# Reshaping a minibinder for a bacterial nucleotidyltransferase-like protein

The starting design is a helical minibinder of 70 residues, set against a nucleotidyltransferase-like protein from bacteria. All structures and binding outcomes here are computer predictions, not measurements.

Target: MDIRVEEKEYKTLLEKELERITAELKKLGAEKILLFGSYAAGREDLFTDLDIIAVLKSDLPFIERVGFIYRKIVPKVAADILVYTPEEWQTVKEKPFFKRAAAEGRVLYEKVGNGRG

Starting binder: QTLEEFLDELGITEEDFDEMLKEFSDYYGEDALKKFLKLEDDEDPESYFSFLLSAISKAFQKEAELSERQ

This is the structural model for those sequences.
Amino acid sequence: MDIRVEEKEYKTLLEKELERITAELKKLGAEKILLFGSYAAGREDLFTDLDIIAVLKSDLPFIERVGFIYRKIVPKVAADILVYTPEEWQTVKEKPFFKRAAAEGRVLYEKVGNGRG
Amino acid sequence: QTLEEFLDELGITEEDFDEMLKEFSDYYGEDALKKFLKLEDDEDPESYFSFLLSAISKAFQKEAELSERQ
């Protein structure tokens, strides 16, 4: 009869925060958002709870994009967010790491708007 | 798989990685950086990179919280 309230509350917090982060990334102009890593795959090798790839326009260097995202979103759970520009994404999306991430992960959002897909 | 090969798969340049190391060192200090650099021999490339990214992300989160407090 008893339900582990702490366990349910933690899972609910994580799900709500993931939804919030996704919405904020969309507001910042993300064209694609992919959840990957141990959370998406159920593995315990990674230290963070959420691993996210976002594809969005930016003129910042790689690591400064991460800083910008954290200042805008301020995640409330452990999250690692990789940010690629659309041009960079076209180059890396077929490389083994991203093919594995897409296969084992979950697409949280992908903009649909033209005939190129 | 080497770290260089892994970083290439991610589209992360040597310059990008050096800037990540600098960010880590600026926040956590030179002694922490030395310990992190030694981990490369003991960790697979993905775990090694993920540790670095997570540490930097925590630093950014802390700085962002301070700035947003007005």

The binder's fourth helix lies along the target's Ile63, Val66, Tyr70 and Val74 and touches a strand bearing Asp80 and Leu82. Its second helix meets target Phe62 and Ile63, and its first sits against target Lys95, Pro96 and Phe97.

Each mutant is compared with the parent sequence, meaning the best design so far. Substitutions are always in the binder.

## Arginine in place of Ser57 and Glu65, glutamate in place of Leu66

Ser57 rests on target Tyr70 and hydrogen-bonds to target Asp80, Glu65 grazes target Val74, and Leu66 has no steady partner. How do the new charges fare?

Prediction: The mutant is predicted to be harmful and is dropped. Arg57 keeps Tyr70 but trades Asp80 for the backbone of target Ala79, while binder Gln61 loses Tyr70. The other new residues make no lasting contact.

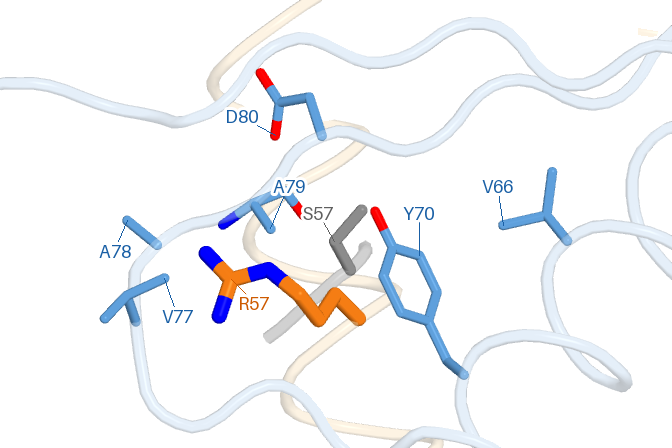
Arginine in place of Ser57 near target Tyr70, Ala79 and Asp80, with the old side chain gray, the new one orange and target residues blue. In every panel, a dashed line is a polar contact in that particular model; only those that persist from model to model count as bonds in the text.

## Arginine in place of Ser57

What happens when only this serine, between target Tyr70 and Asp80, changes?

Prediction: Alone, the substitution is also predicted to be harmful, so serine stays. Arginine again bonds to the target's Ala79 backbone without forming a salt bridge to Asp80. The spot probably suits a small side chain.

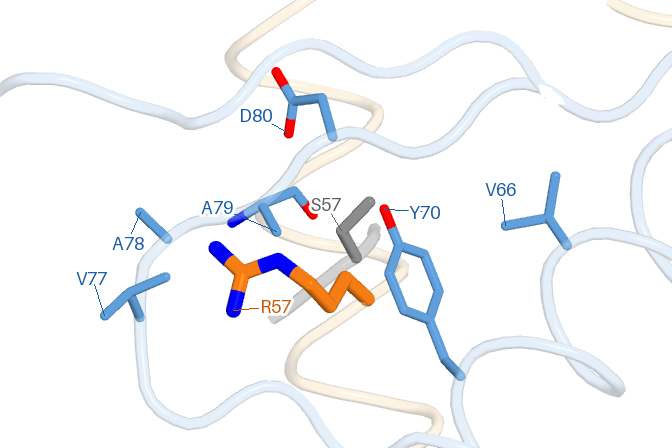
Arginine in place of Ser57, with target Tyr70, Ala79 and Asp80.

## Leucine in place of Ile12, asparagine in place of Asp26, glutamate in place of Ser67

Loop residue Ile12 leans on target Phe62, while Asp26 and Ser67 have no regular contacts. What do these substitutions do?

Prediction: Together they are predicted to be helpful, and the mutant becomes the parent sequence. Leu12 keeps Phe62, Asn26 stays free, and Glu67 forms a salt bridge with target Arg71. Binder Glu23 and Ser54 gain target Ile63 and Asp80, respectively. The charge pair may contribute, but no substitution is isolated.

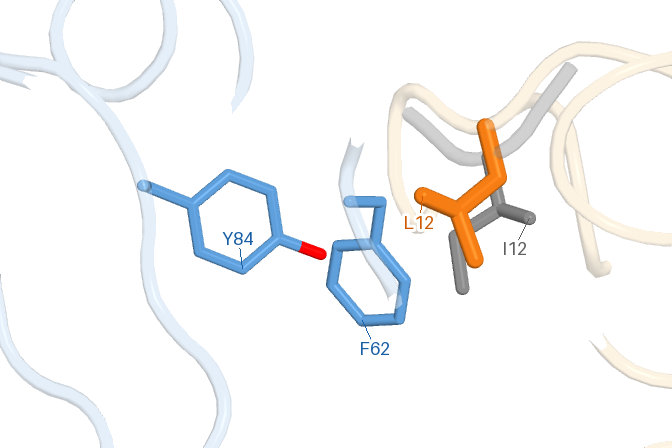
Leucine in place of Ile12, beside target Phe62 and Tyr84.

## Tyrosine in place of Leu12, glutamine in place of Met20, threonine in place of Glu65

Leu12 and Met20 both cover target Phe62, and Met20 also meets target Ile63. Glu65 skims the target's Val74 loop. How does this trio respond?

Prediction: The combination is predicted to be very harmful and is discarded. No reliable binding arrangement emerges. Placing polar groups against a hydrophobic patch is one plausible cause.

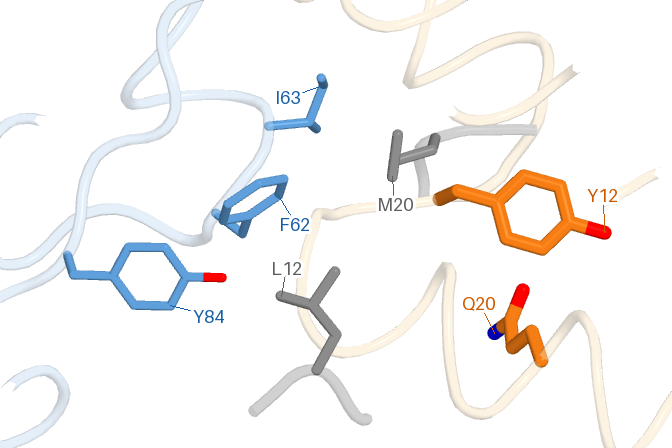
Glutamine in place of Met20 and tyrosine in place of Leu12, laid onto the earlier design's pose near target Phe62, Ile63 and Tyr84.

## Phenylalanine in place of Met20, tyrosine in place of Ser54, histidine in place of Glu67

Met20 contacts target Phe62 and Ile63, Ser54 bonds to target Asp80, and Glu67 pairs with target Arg71. What do rings bring here?

Prediction: They are predicted to be strongly harmful, leaving the parent sequence in place. Phe20 holds the same partners, but Tyr54 and His67 lose theirs. Those missing polar links may matter, although binder Glu63 takes over Arg71.

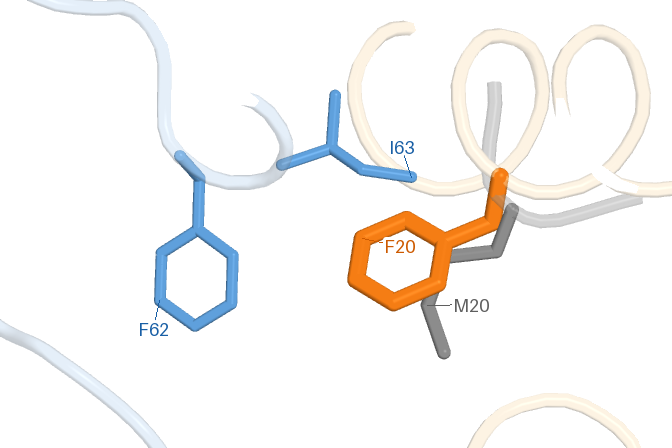
Phenylalanine in place of Met20, against target Phe62 and Ile63.

## Lysine in place of Glu9

Glu9, in the first helix, lies against target Pro96. What follows from reversing its charge?

Prediction: This substitution is predicted to be severely harmful and is rejected. Lys9 only brushes target Lys95, Phe97 and Phe98, while binder Phe6 loses Phe97 and binder Ser54 loses target Asp80. Repulsion from Lys95 may unsettle the helix.

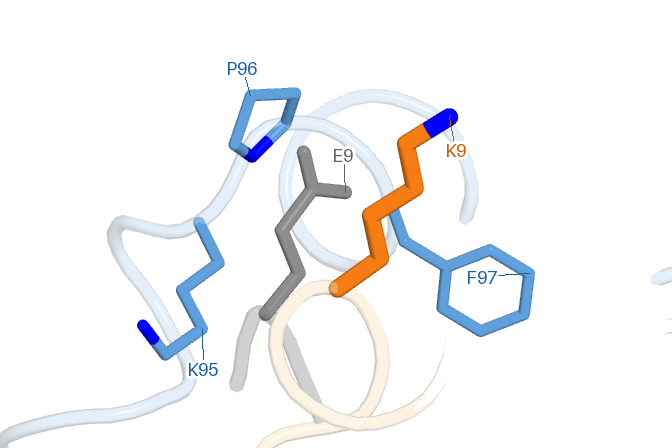
Lysine in place of Glu9, near target Lys95, Pro96 and Phe97.

## Lysine in place of Leu10, arginine in place of Leu53 and Glu67

Leu10 nestles against target Phe97 and Phe98, its backbone bonding to target Tyr84. Leu53 touches target Asp80 and Leu82, and Glu67 pairs with target Arg71. How do positive charges fare?

Prediction: The set is predicted to be very harmful and is abandoned. The model cannot place this mutant with confidence. Burying charges at hydrophobic contacts is probably costly, and Arg67 could repel Arg71.

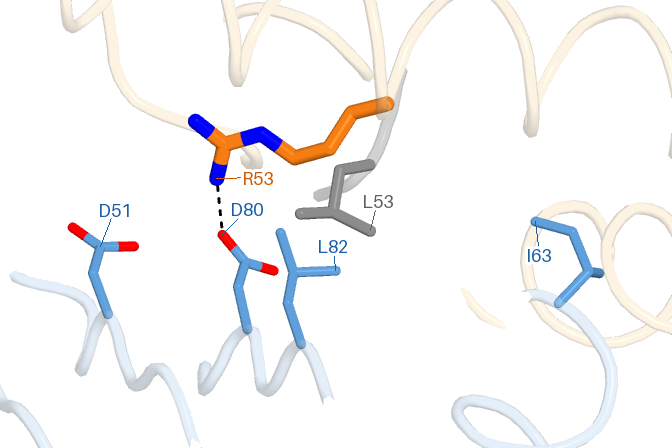
Arginine in place of Leu53, with target Ile63, Asp80 and Leu82.

## Isoleucine in place of Leu10

Does side-chain shape matter where Leu10 meets target Tyr84, Phe97 and Phe98?

Prediction: The swap is predicted to be harmless but offers no clear gain, so leucine stays. Ile10 preserves these contacts, and binder Glu9 picks up Phe97. Similar size and hydrophobicity likely explain the tolerance.

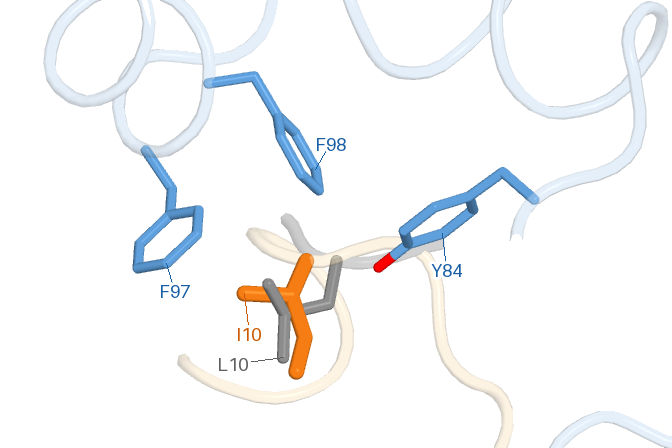
Isoleucine in place of Leu10, with target Tyr84, Phe97 and Phe98.

## Methionine in place of Leu10, arginine in place of Glu19 and Lys58

Leu10 occupies that same aromatic patch, Glu19 grazes target Pro61 and Ile63, and Lys58 has no stable partner. What changes?

Prediction: This mutant is predicted to be helpful and takes over as the parent sequence. Met10 keeps leucine's contacts. Arg19 rests on Pro61 and forms a salt bridge with target Glu64. Arg58 pairs with target Asp80, touches Ala78, and hydrogen-bonds to Tyr70 and the Ala79 backbone. Binder Phe49 gains target Phe62 and Leu82. Charge matching is a likely contributor, though the credit cannot be divided.

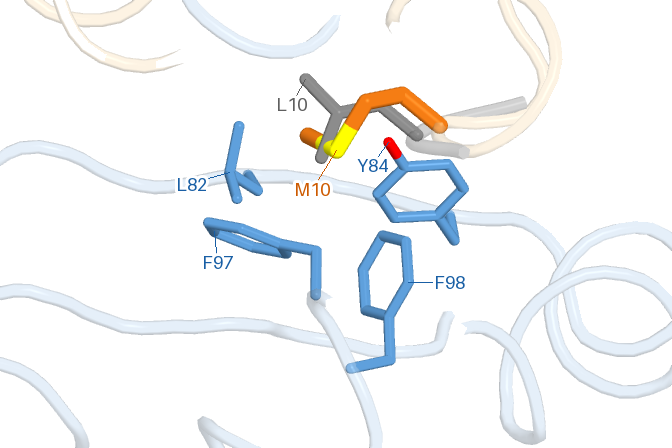
Methionine in place of Leu10, among target Tyr84, Phe97 and Phe98.

## Isoleucine in place of Met10 and Gln61, phenylalanine in place of Gly11

Met10 contacts target Phe97 and Phe98, and Gly11 skims target Val92. Gln61 touches target Tyr70 and bonds to the backbone of target Pro75 and Val77. What does more hydrophobic bulk do?

Prediction: It is predicted to be highly harmful here, and none of the substitutions is kept. Ile10 holds its partners and Phe11 reaches target Glu88, Thr91 and Val92, but Ile61 cannot make glutamine's hydrogen bonds. That loss, or strain from replacing a loop glycine, may outweigh the added packing.

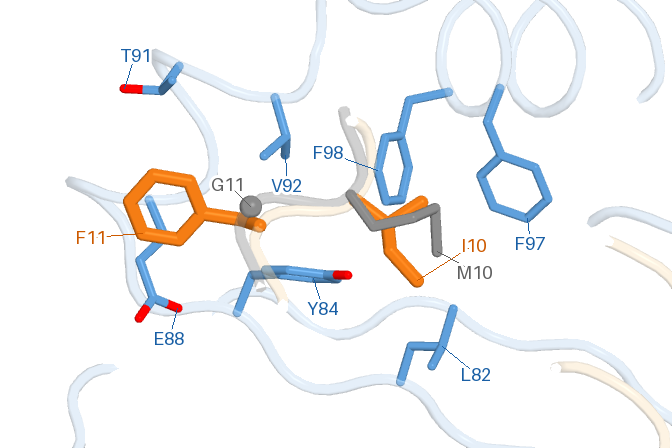
Isoleucine in place of Met10 and phenylalanine in place of Gly11, near target Glu88, Val92, Phe97 and Phe98.

## Aspartate in place of Phe60 and Glu67, isoleucine in place of Ala64

Phe60 spans target Ile63, Val66, Gly67 and Tyr70. Ala64 meets target Val74, and Glu67 now only grazes target Arg71. How does the fourth helix respond?

Prediction: The mutant is predicted to be very harmful and is set aside. It has no dependable docked position. Exchanging a broad hydrophobic ring for a short acid is the likeliest cause.

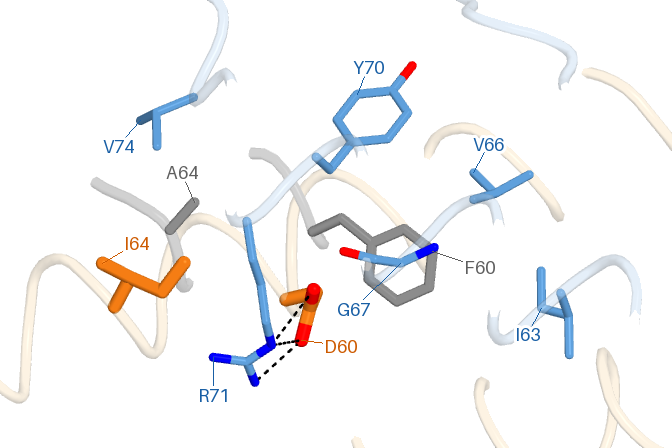
Aspartate in place of Phe60 and isoleucine in place of Ala64, with target Ile63, Val66, Tyr70 and Val74.

## Isoleucine in place of Glu46

Glu46 touches target Phe97 and forms a salt bridge with target Arg100. How does a nonpolar residue compare?

Prediction: Isoleucine is predicted to be harmful, so glutamate remains. Phe97 stays in contact, but the salt bridge disappears and binder Glu9 leaves target Pro96. The charge appears to matter.

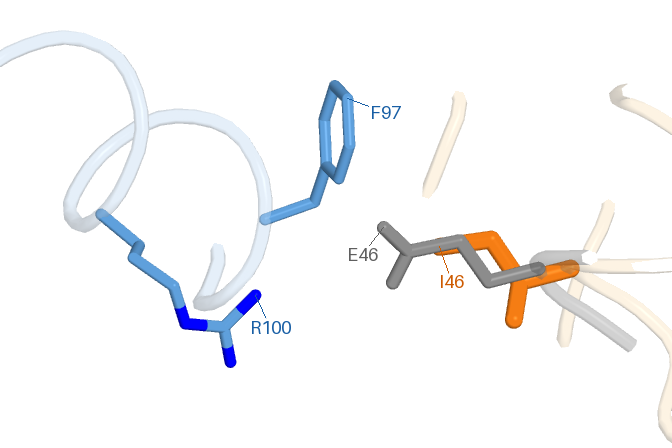
Isoleucine in place of Glu46, beside target Phe97 and Arg100.

## Aspartate in place of Ala64

Ala64 sits against target Val74. What does an acid do there?

Prediction: Aspartate is predicted to be harmful and is not retained. It only brushes target Tyr70, Arg71 and Val74, and binder Phe49 loses its packing. A small nonpolar group probably suits valine better.

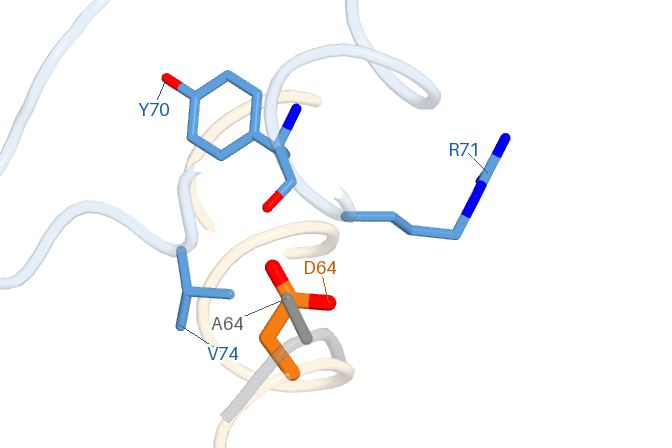
Aspartate in place of Ala64, near target Tyr70, Arg71 and Val74.

## Asparagine in place of Asp8, histidine in place of Arg19, valine in place of Leu53

Asp8 and Arg19 form salt bridges with target Lys95 and Glu64, respectively, while Leu53 touches target Leu82. How much do these side chains matter?

Prediction: The substitutions are predicted to be harmless overall, and the parent sequence stands. Both salt bridges vanish, as does binder Phe49's packing. His19 lies on target Pro61, Ile63 and Glu64, and Val53 keeps Leu82. The contacts do not explain why so little changes.

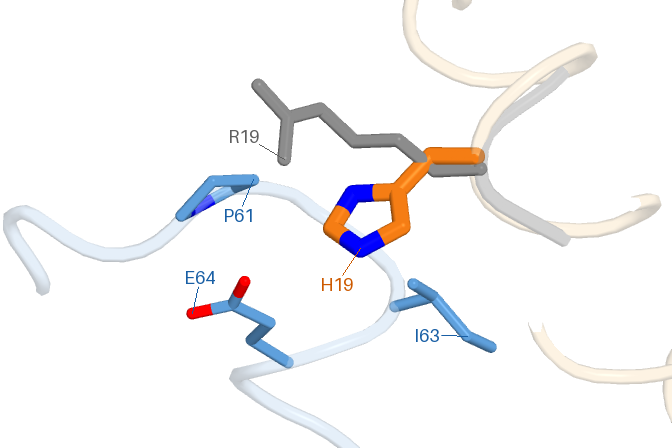
Histidine in place of Arg19, with target Pro61, Ile63 and Glu64.

## Tyrosine in place of Arg19, leucine in place of Glu46, phenylalanine in place of Glu65

Arg19 pairs with target Glu64 and Glu46 with target Arg100, while Glu65 skims target Val74 and Pro75. What if all become uncharged?

Prediction: The result is predicted to be strongly harmful and is dropped. Tyr19 hydrogen-bonds to Glu64 and Phe65 just reaches Val74. Leu46 loses Arg100, and binder Glu9 again leaves target Pro96. This echoes Ile46, suggesting that position 46 accounts for part of the loss.

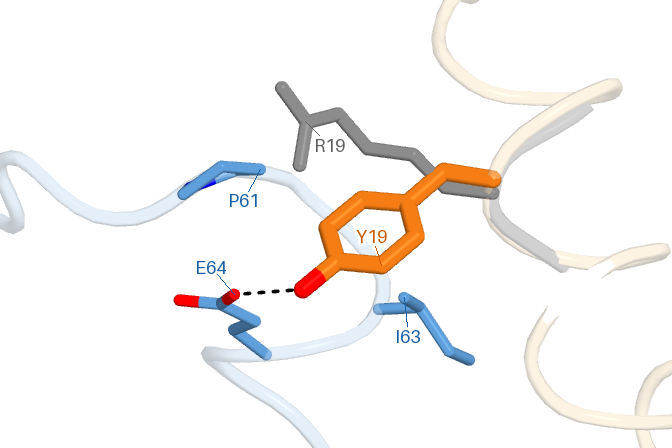
Tyrosine in place of Arg19, with target Pro61, Ile63 and Glu64.

## Phenylalanine in place of Leu53

Leu53 touches target Leu82. What does an aromatic ring do here?

Prediction: Phenylalanine is predicted to be helpful, giving a new parent sequence. It reaches target Phe62, Ile63, Val66, Asp80, Ile81 and Leu82, although binder Phe49 gives up Phe62. The ring apparently fills a largely hydrophobic hollow between the target's helix and strand.

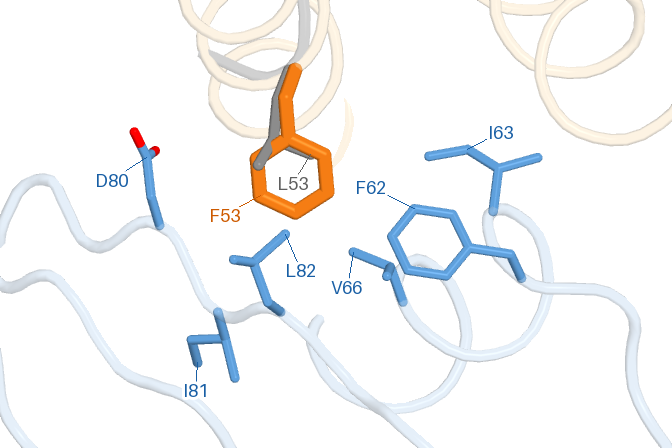
Phenylalanine in place of Leu53, among target Phe62, Ile63, Val66 and Leu82.

## Leucine in place of Phe53, isoleucine in place of Phe60, aspartate in place of Glu68

Phe53 occupies that hollow, and Phe60 stretches from target Ile63 to Tyr70. Glu68 touches target Val74 and pairs with target Lys76. How do smaller residues compare?

Prediction: They are predicted to be harmful and are not adopted. Leu53 retains only target Leu82, Ile60 loses target Ile63 and Val66, and Asp68 loses the salt bridge. Each seems to lack the necessary reach.

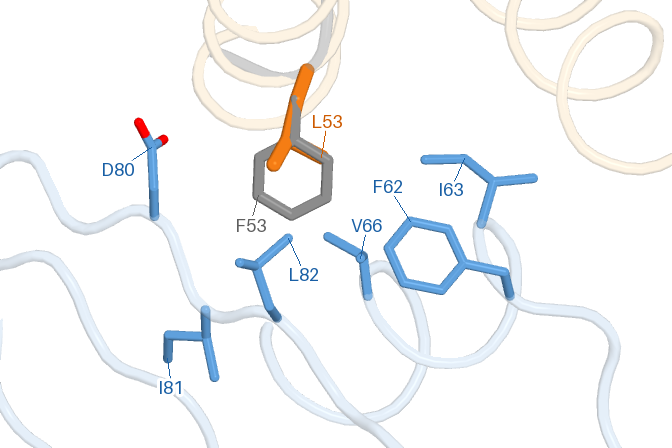
Leucine in place of Phe53, with target Phe62, Ile63, Val66 and Leu82.

## Aspartate in place of Glu9

Glu9 rests on target Pro96. What does a shorter acid do?

Prediction: Aspartate is predicted to be harmless, with no clear advantage, so glutamate stays. Asp9 trades Pro96 for a salt bridge with target Lys95. Given the lysine result, charge seems more important here than length.

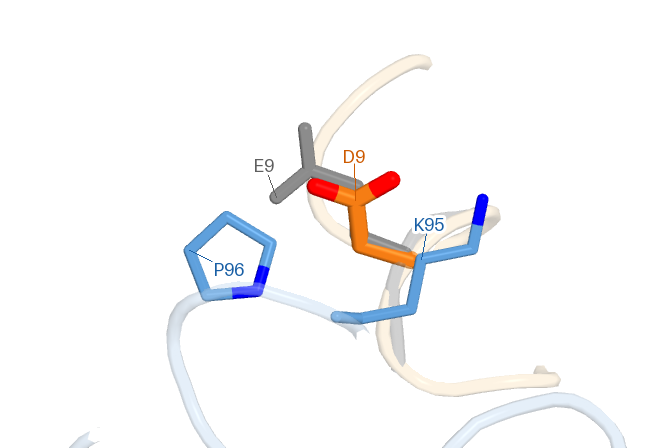
Aspartate in place of Glu9, beside target Lys95 and Pro96.

## The resulting design

The best design is the mutant that introduces Phe53, and it also carries Met10, Leu12, Arg19, Asn26, Arg58 and Glu67. It is predicted to bind far better than the starting design, with a confidently modelled interface.

Final binder: QTLEEFLDEMGLTEEDFDRMLKEFSNYYGEDALKKFLKLEDDEDPESYFSFLFSAISRAFQKEAELEERQ

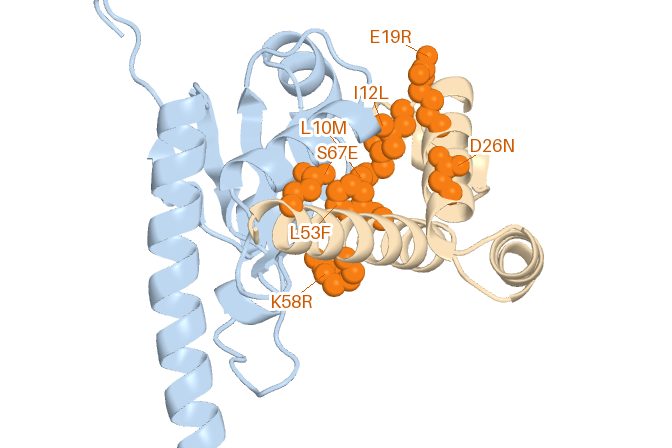
The final complex, with the target pale blue, the binder pale orange and side chains that differ from the start as orange spheres.

## What this target wants

The predictions favor a hydrophobic center: binder Phe53 between target Phe62 and Leu82, with Phe60 across the neighboring target helix. Nonpolar residues at binder positions 12 and 20 cover target Phe62, and leucine, isoleucine or methionine at position 10 meets target Phe97 and Phe98.

Around that center, they favor an acid at binder position 9 and Glu46 opposite target Arg100. With less certainty, they support Arg58 at target Asp80, Gln61 on the target's loop backbone and Glu68 near target Lys76. Binder positions 57 and 64 seem best kept small.

They argue against lysine at binder position 9, a nonpolar residue at 46, arginine at 57, aspartate at 64, and charges within the hydrophobic center.